# Fitting a nanobody to a Blautia flavodoxin domain-containing protein

The site on this flavodoxin domain-containing protein from Blautia poses a problem of mixed chemistry. Its helices and loops place methionines and a phenylalanine beside charged side chains, so a binder must cover greasy surface without stranding polar groups away from water. All structures and outcomes here are computed; none comes from a binding measurement.

Target sequence: MREVIIYCSKTGFTKRYAQWLQESLGCSCIPWEEVQTVDLGSYDTVIFASWIHAGKIQQLPWFLSQSLKAATKIVLVTGAAPPDNEETRRTLEANFKDCRQEEYKVFYLQSGLCYEKMGWKDRLMMKVFSKMLDRMKEKDGTKKEMAGLVKNSFDYSKRENLQPVIEYAERHCR

Starting nanobody: QVQLVETGGGLVQPGGSLRLSCTASGFTLNRGIMTWYRQAPGKQRELVAVIGILISYSNYTDSVRGRFTISRDNTKNMVYLQMNSLKPEDTAVYYCNVGENPSWGQGTQVTVSS

The predicted pose of the binder on its target:
């Protein structure tokens, strides 16, 4: 069985996950920018790893438009939000609304924020967001976990988060 | 200039449900943050729910957590507030906003009464 990982990354979190997965699976790992040098039709499993920006999984429309022969198609989505937050689930559903979702296996992997690598527009939006989260009225002030977290850069990426992906890929690739 | 139009309010019995909609036009750089506020008679406007776009994350004031759901449709520039298990204390005029836009819409009245 031949496997390939294609990753789209801007701040490095998605690349790190892709490299960790490559180490575990022992397969080809190609940045999205070089994907045109690869015959995707020759692979049995294609893994597309990308990140959420402004509610959109980057380069997902490209991936969904490919007519792949692969029996197994996996999408790894990275984002700063916790996986158990309702909006995380809704964002994933929205990105796949117009396709046959059973054709793709989707995993969400929490990443982080790196303010040092953000453009000024994104930093401004994050400051407004943090301010709004601080203003939420809660009967127990200790429930402002995310409001505190987004004030600074953080990294919640972990190799262990890939365990379900590895198990799925090994089960469906042999 | 951001213009905000709220719809979907009405009179419901305790335990009922309503879905509010907000259309926003004339967006600014901070349109990536959408909020719902409410203002009961004689009270100040309070933040009820927030949804961010850069981090796909939503949060709620404790009095509505588990009962209200904020969501957005980025392709239509719309935000929604699904309100379930409504209580008389939820009676208020509800307003949406984008970022820290100083202009408010007319709001939509929600009345929860038997």
């Amino acid at each position: 069985m031949r496997e390939v990982i294609i990753y789209c990354s801007k701040t490095g979190f998605t690349k790190r996950y892709a490299q960790w997965l490559q180490e575990s699976l022992g397969c080809s790992c190609i940045p999205w920018e070089e994907v045109q040098t690869v015959d995707l039709g020759s692979y049995d499993t294609v893994i597309f790893a990308s990140w959420i920006h402004a509610g959109k999984i980057q380069q997902l429309p490209w991936f969904l438009s490919q007519s792949l022969k692969a029996a197994t198609k996996i999408v790894l989505v990275t984002g700063a939000a916790p996986p158990d937050n309702e909006e995380t689930r809704r964002t994933l559903e929205a990105n796949f609304k117009d396709c046959r979702q059973e054709e793709y296996k989707v995993f969400y992997l929490q990443s982080g924020l790196c303010y040092e690598k953000m453009g000024w527009k994104d930093r401004l939006m994050m400051k407004v967001f943090s301010k709004m989260l601080d203003r939420m009225k809660e009967k127990d002030g200790t429930k402002k976990e995310m409001a505190g977290l987004v004030k600074n850069s953080f990294d919640y990426s972990k190799r262990e988060n890939l365990q379900p992906v590895i198990e799925y890929a090994e089960r469906h690739c042999r | 200039q951001v213009q905000l139009v709220e719809t979907g309010g009405g009179l419901v019995q305790p335990g009922g449900s309503l879905r509010l909609s907000c259309t926003a036009s004339g967006f600014t750089l901070n349109r990536g943050i959408m909020t719902w506020y409410r203002q009961a008679p004689g009270k100040q406007r309070e933040l009820v729910a927030v949804i961010g776009i850069l981090i796909s994350y939503s949060n709620y004031t404790d009095s509505v957590r588990g009962r209200f759901t904020i969501s957005r449709d980025n392709t239509k520039n719309m935000v929604y507030l699904q309100m379930n298990s409504l209580k008389p204390e939820d009676t208020a005029v509800y307003y949406c906003n984008v970022g820290e836009n100083p202009s408010w819409g007319q709001g939509t009245q929600v009345t929860v009464s038997s």

Residues are numbered sequentially along each chain, without an antibody numbering scheme. Each mutant is built on the running best, initially the starting nanobody, and compared with it.

## 1. L29->M/I33->D/L54->F/S58->A

Binder I33, in CDR1, rests on target V128 and F129, while L29 has no steady contact. In CDR2, L54 lies against target D122, M125 and M126, and the backbone of S58 hydrogen-bonds to target N85.

With these replacements, the modelled complex seems far more loosely bound. No reliable pose emerges. Putting aspartate against hydrophobic surface may be costly, but four simultaneous changes obscure the cause.

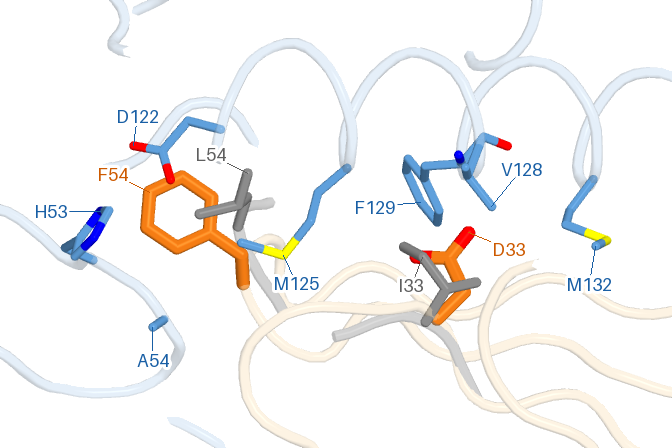
L54->F and I33->D are overlaid on the earlier pose near target M125, V128 and F129, with old side chains gray, new ones orange and target residues blue. Only one of the repeated predictions is pictured each time, with dashes for its possible hydrogen bonds; the text goes by what most predictions agree on, which may be fewer bonds.

## 2. G32->K/I53->L/S56->T/Y57->R

Binder G32 grazes target M125. In CDR2, I53 touches target A54 and pairs backbones with G55, S56 hydrogen-bonds to target T91, and Y57 nestles among target P82, N85, F129, L133 and M146.

Compared with the running best, this mutant shows a large loss of predicted affinity. Its placement is uncertain. Arginine plausibly suits the tyrosine's largely nonpolar surroundings poorly, though the other replacements may contribute.

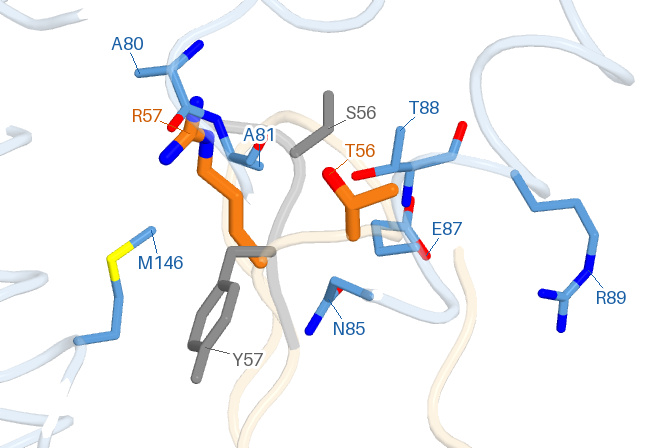
Y57->R and S56->T are overlaid on the earlier pose near target A81, N85, T88 and M146.

## 3. E100->D

Binder E100, in CDR3, touches target V128, K131 and M132 and forms a salt bridge with K131.

Should the binder carry E100->D, its affinity is expected to hold steady, so the running best stays. The shorter aspartate retains only the V128 contact. The salt bridge apparently adds little, perhaps because water competes for both charges.

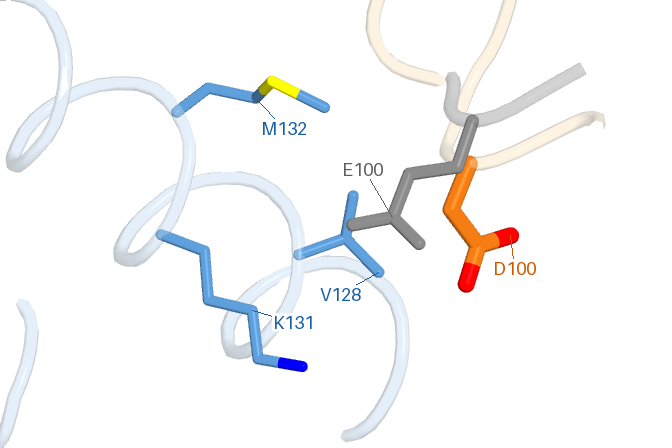
E100->D is shown beside target V128, K131 and M132.

## 4. L54->Q/I55->L/Y57->V/E100->Y

Binder I55 fits among target A80, A81, L113, M126 and M146. Its neighbors L54 and Y57 cover target M125 and F129, among others, while E100 pairs with target K131.

As far as predicted binding goes, this combination is severely detrimental. The model cannot settle on a pose. Changing the polarity, branching and size of three nearby CDR2 side chains probably disrupts their shared fit.

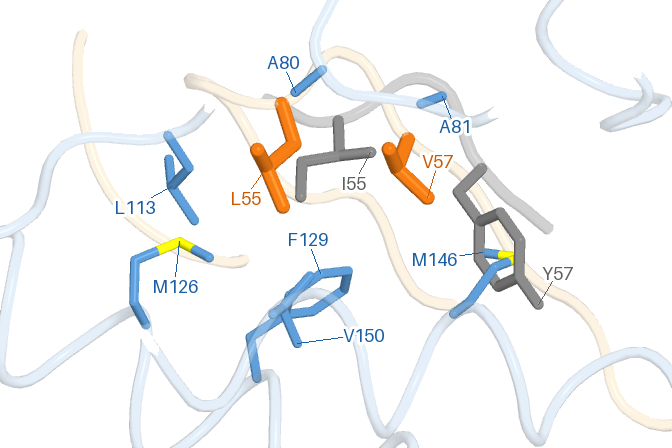
I55->L and Y57->V are shown with target A80, L113, M126, F129 and M146.

## 5. G32->L

Binder G32, in CDR1, has no side chain and only brushes target M125.

With G32->L in place, computed binding is about the same as for the running best, which is retained. The leucine finds no steady partner, suggesting that its hydrophobic bulk goes unused.

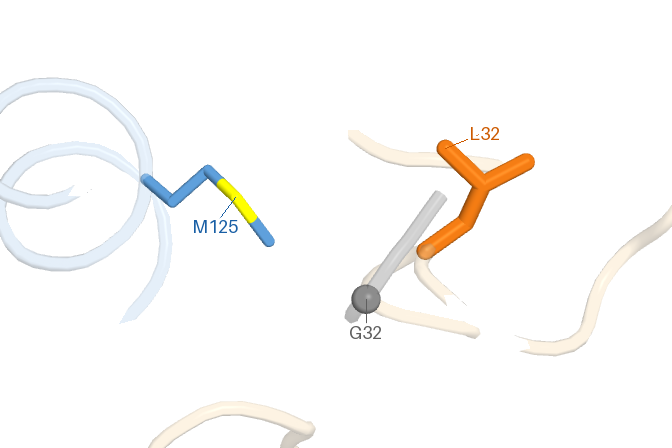
G32->L is shown near target M125.

## 6. L29->D/Y57->S

Binder L29 makes no lasting contact, whereas the Y57 ring spans target P82, N85, F129, L133 and M146.

With this pair, the predicted complex seems much more loosely bound. Serine keeps only M146, and D29 grazes target K121. Binder I55 picks up target V150, but binder D62 loses its backbone bond to target K137. The missing ring is the likeliest cause, although the aspartate may share responsibility.

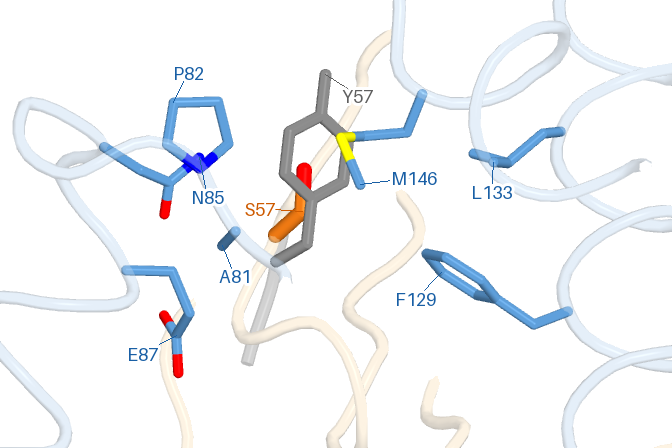
Y57->S is shown among target P82, N85, F129, L133 and M146.

## 7. I33->V/S56->R/Y57->R/S58->H

Binder I33 sits on target V128 and F129. In CDR2, S56 bonds to target T91, Y57 lies between target P82, F129 and their neighbors, and S58 bonds to target N85.

Relative to the running best, this binder shows a steep drop in predicted affinity. No dependable pose is found. Adjacent arginines may crowd this stretch and bury charge, but no single replacement can be blamed.

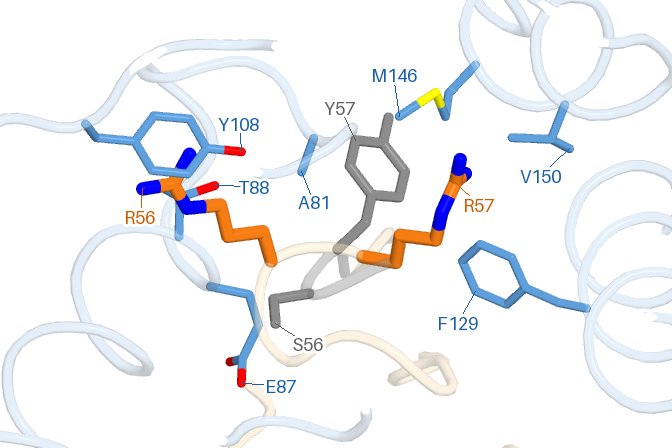
Y57->R and S56->R are overlaid on the earlier pose near target E87, T88, F129 and M146.

## 8. I33->V

This replacement alone trims one carbon from binder I33, which contacts target V128 and F129.

Should the binder carry I33->V, its affinity is predicted to rise, and this mutant becomes the running best. Valine keeps both partners, so the contacts do not explain the gain; a smaller nonpolar group may simply fit more comfortably. Mutant 7's loss therefore probably came from its CDR2 replacements.

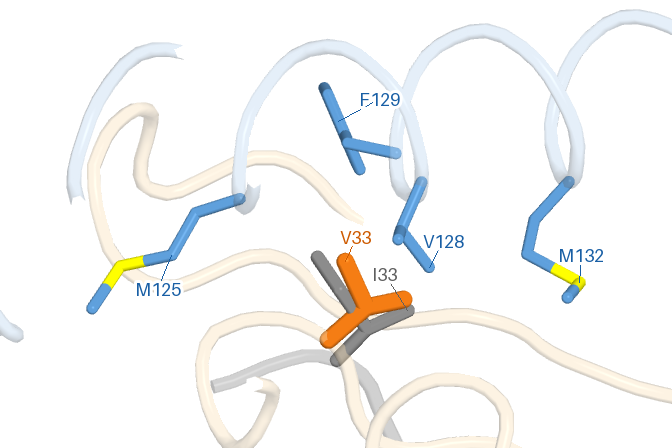
I33->V is shown with target M125, V128, F129 and M132.

## 9. N30->S/G52->N

Binder N30, in CDR1, lacks a steady partner, and G52, in CDR2, just reaches target F129.

For predicted binding, the pair is beneficial, and both replacements are carried forward. N52 now presses on F129, while S30 brushes target A54. Binder R31 gains a hydrogen bond to target H53, and L54 a backbone bond to target A54. Binder V33 exchanges target V128 for M125, while L47 and I55 release target R135 and A80, respectively. Filling space beside F129 may help, though neither replacement is tested alone.

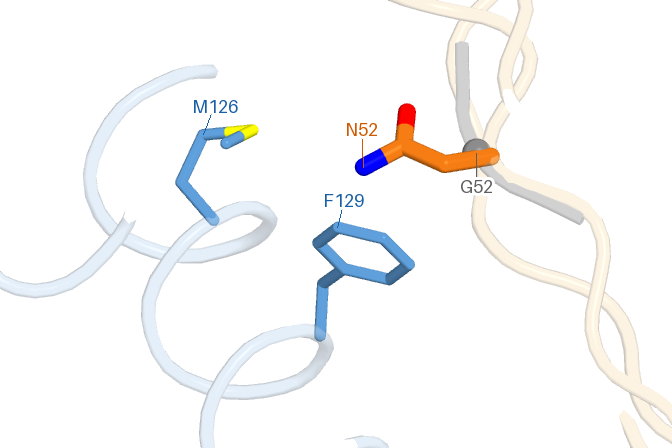
G52->N is shown beside target M126 and F129.

## 10. E100->D

In the updated running best, binder E100 touches target V128 and pairs with K131.

With E100->D in place, modelled binding is essentially unchanged, and the replacement is not kept. Aspartate forms salt bridges with target K131 and R135 and touches M132, which binder V33 lets go. As in mutant 3, charge pairing here seems to count for little.

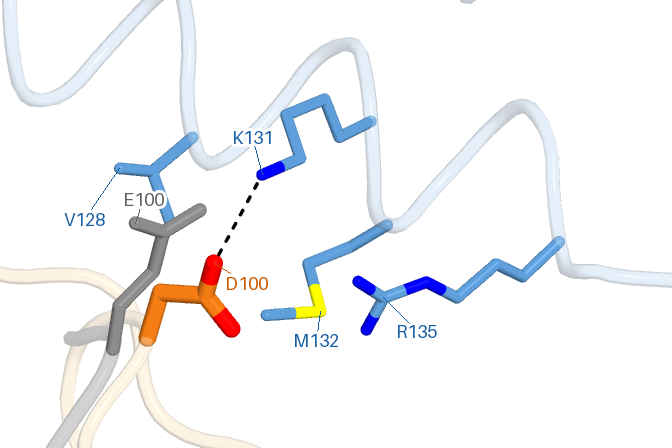
E100->D is shown with target V128, K131, M132 and R135.

## 11. E100->D/N101->S

Binder E100 again starts against target V128 and K131; its CDR3 neighbor N101 has no stable contact.

With both replacements, the modelled complex seems just as tightly bound, so the running best stands. D100 touches target M132 and pairs with R135, while S101 remains unengaged. The acid can apparently switch partners at little cost.

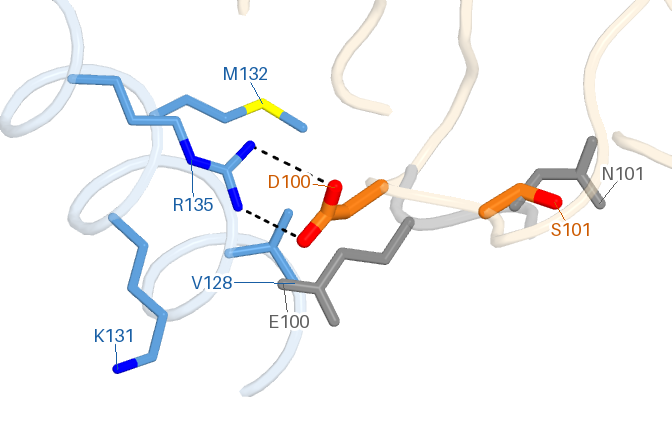
E100->D and N101->S are shown near target K131, M132 and R135.

## 12. N59->L

Binder N59, at the end of CDR2, leans on target M136.

In comparison to the running best, the binder carrying N59->L shows a loss of predicted affinity. Leucine keeps M136 and adds target K143, which also bonds to binder Y60 and D62. However, binder Y37 loses its hydrogen bond to target R135, and L47 and V50 lose target M132 and M136, respectively. The leucine may shift the binder at the expense of established packing.

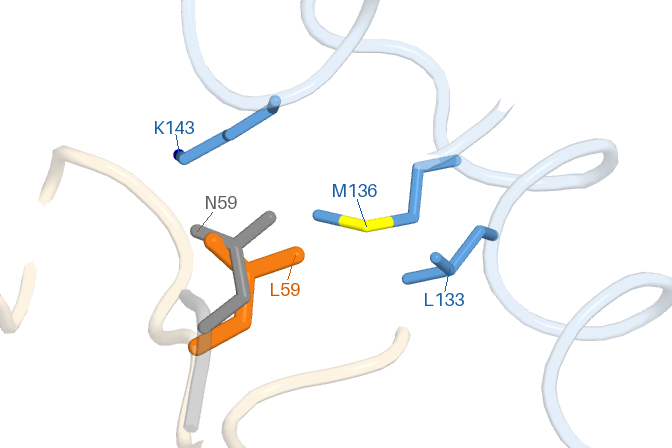
N59->L is shown with target L133, M136 and K143.

## 13. L54->T

Binder L54 lies against target D122 and M126, with a backbone bond to target A54.

Should the binder carry L54->T, its affinity is expected to fall. Threonine only skims target I52, H53 and A54. Binder I55 regains target A80, but Y37 loses its bond to target R135. A short, polar side chain probably cannot replace leucine's packing against M126.

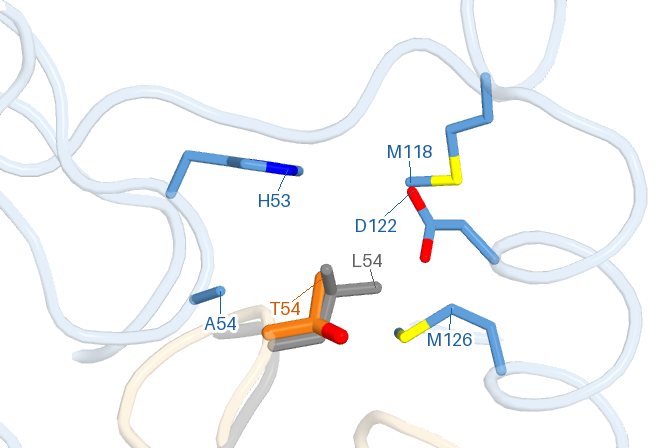
L54->T is shown among target H53, A54, D122 and M126.

## 14. I51->V/S56->K/Y57->F/G99->K

In CDR2, binder I51 touches target E87, S56 hydrogen-bonds to target T88 and T91, and Y57 occupies its niche beside target F129. In CDR3, G99 skims target M125, V128 and M132.

As far as predicted binding goes, this set is highly detrimental. No trustworthy pose results. Either lysine could force bulk and charge into a tight space, so this mutant cannot tell us whether the tyrosine's hydroxyl matters.

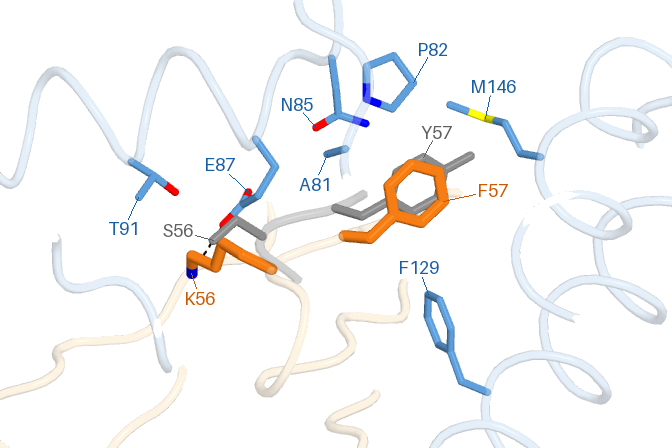
Y57->F and S56->K are shown with target P82, N85, T91 and F129.

## 15. T28->D/L29->I/R31->K/I53->S

In CDR1, binder T28 and L29 have no steady contacts, while R31 hydrogen-bonds to target H53 and forms a salt bridge with D122. In CDR2, I53 rests on target A54.

With these replacements in place, predicted binding is stronger than for the running best, and all four are kept. D28 and I29 remain unengaged, K31 grazes target A54 and M125, and S53 grazes target A54 and G55. Binder L54 regains target M125, and D62 its backbone bond to target K137. Meanwhile, binder V33, Y57 and S58 lose target M132, L133 and E87, respectively. The loops may settle more favorably, but these contacts offer no clear explanation.

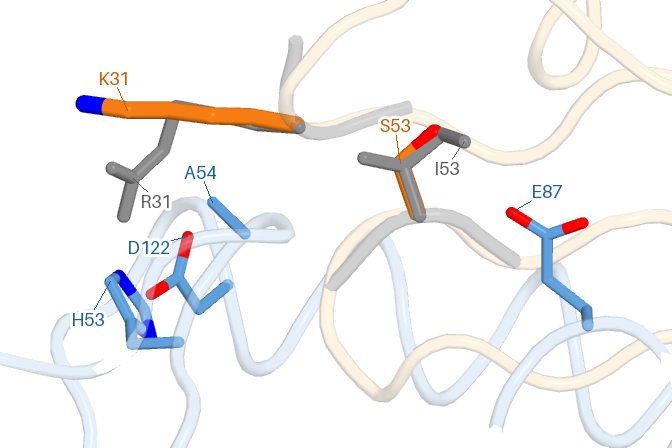
R31->K and I53->S are shown with target H53, A54 and D122.

## 16. S58->E/E100->V

Binder S58 bonds through its backbone to target N85, while E100 touches target V128 and pairs with K131.

With this pair, the modelled complex seems more loosely bound. E58 keeps the backbone bond and gains a salt bridge with target R90, but sits against the like-charged target E87. V100 retains only V128. Binder Y60 loses its hydrogen bond to target E86, while V33 regains target M132. Repulsion is a plausible cause, though removing the charge at binder position 100 may also matter.

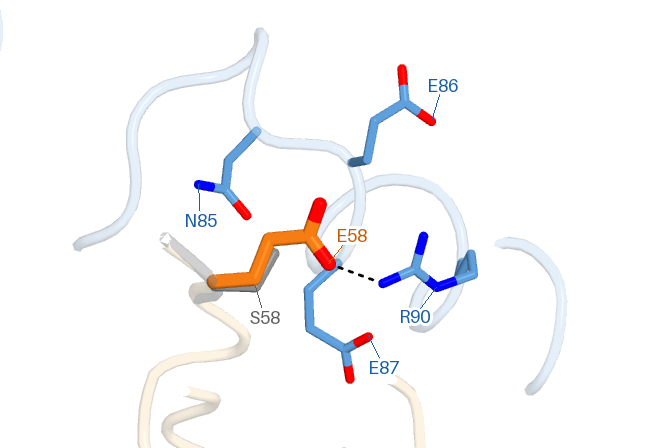
S58->E is shown among target N85, E86, E87 and R90.

## What this target wants from a binder

The best design overall is mutant 15, carrying T28->D/L29->I/N30->S/R31->K/I33->V/G52->N/I53->S. Its interface is modelled with confidence, and it is predicted to bind far better than the starting nanobody.

Final nanobody: QVQLVETGGGLVQPGGSLRLSCTASGFDISKGVMTWYRQAPGKQRELVAVINSLISYSNYTDSVRGRFTISRDNTKNMVYLQMNSLKPEDTAVYYCNVGENPSWGQGTQVTVSS

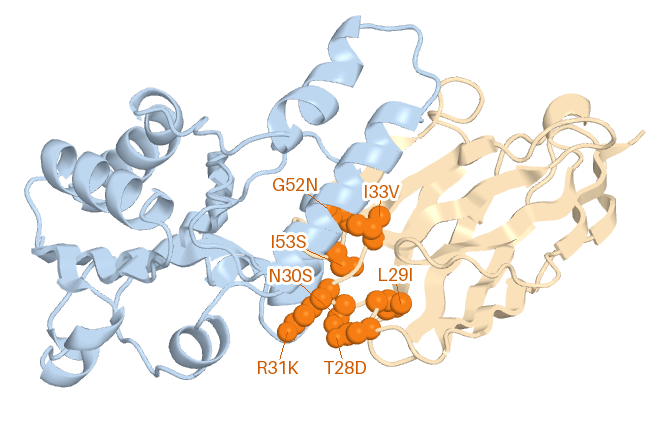
The whole final complex shows the target in pale blue and the binder in pale orange, with side chains that differ from the start as orange spheres.

The predictions favor an interface centered on CDR2, with binder L54, I55 and Y57 covering target M125, M126, F129 and M146. They support leucine at 54 and a large aromatic at 57, although Y57 is never replaced alone. Beside target F129, they favor compact valine at binder position 33, and asparagine at 52 belongs to a favorable pair. Binder L47 and V50 extend the nonpolar cover over target M132 and M136.

Around this core, the favored design keeps small serines at binder positions 56 and 58, bonding to target T88, T91 and N85, while framework T61 and D62 hold the target backbone at K137 and K139. Either acid serves at binder position 100.

The predictions argue against shrinking the hydrophobic CDR2 side chains or putting leucine at 59. More tentatively, they disfavor bulky positive residues at 56 and 57 and an acid next to target E87. Extra salt bridges bring no dependable predicted gain, so preserving the nonpolar fit comes first.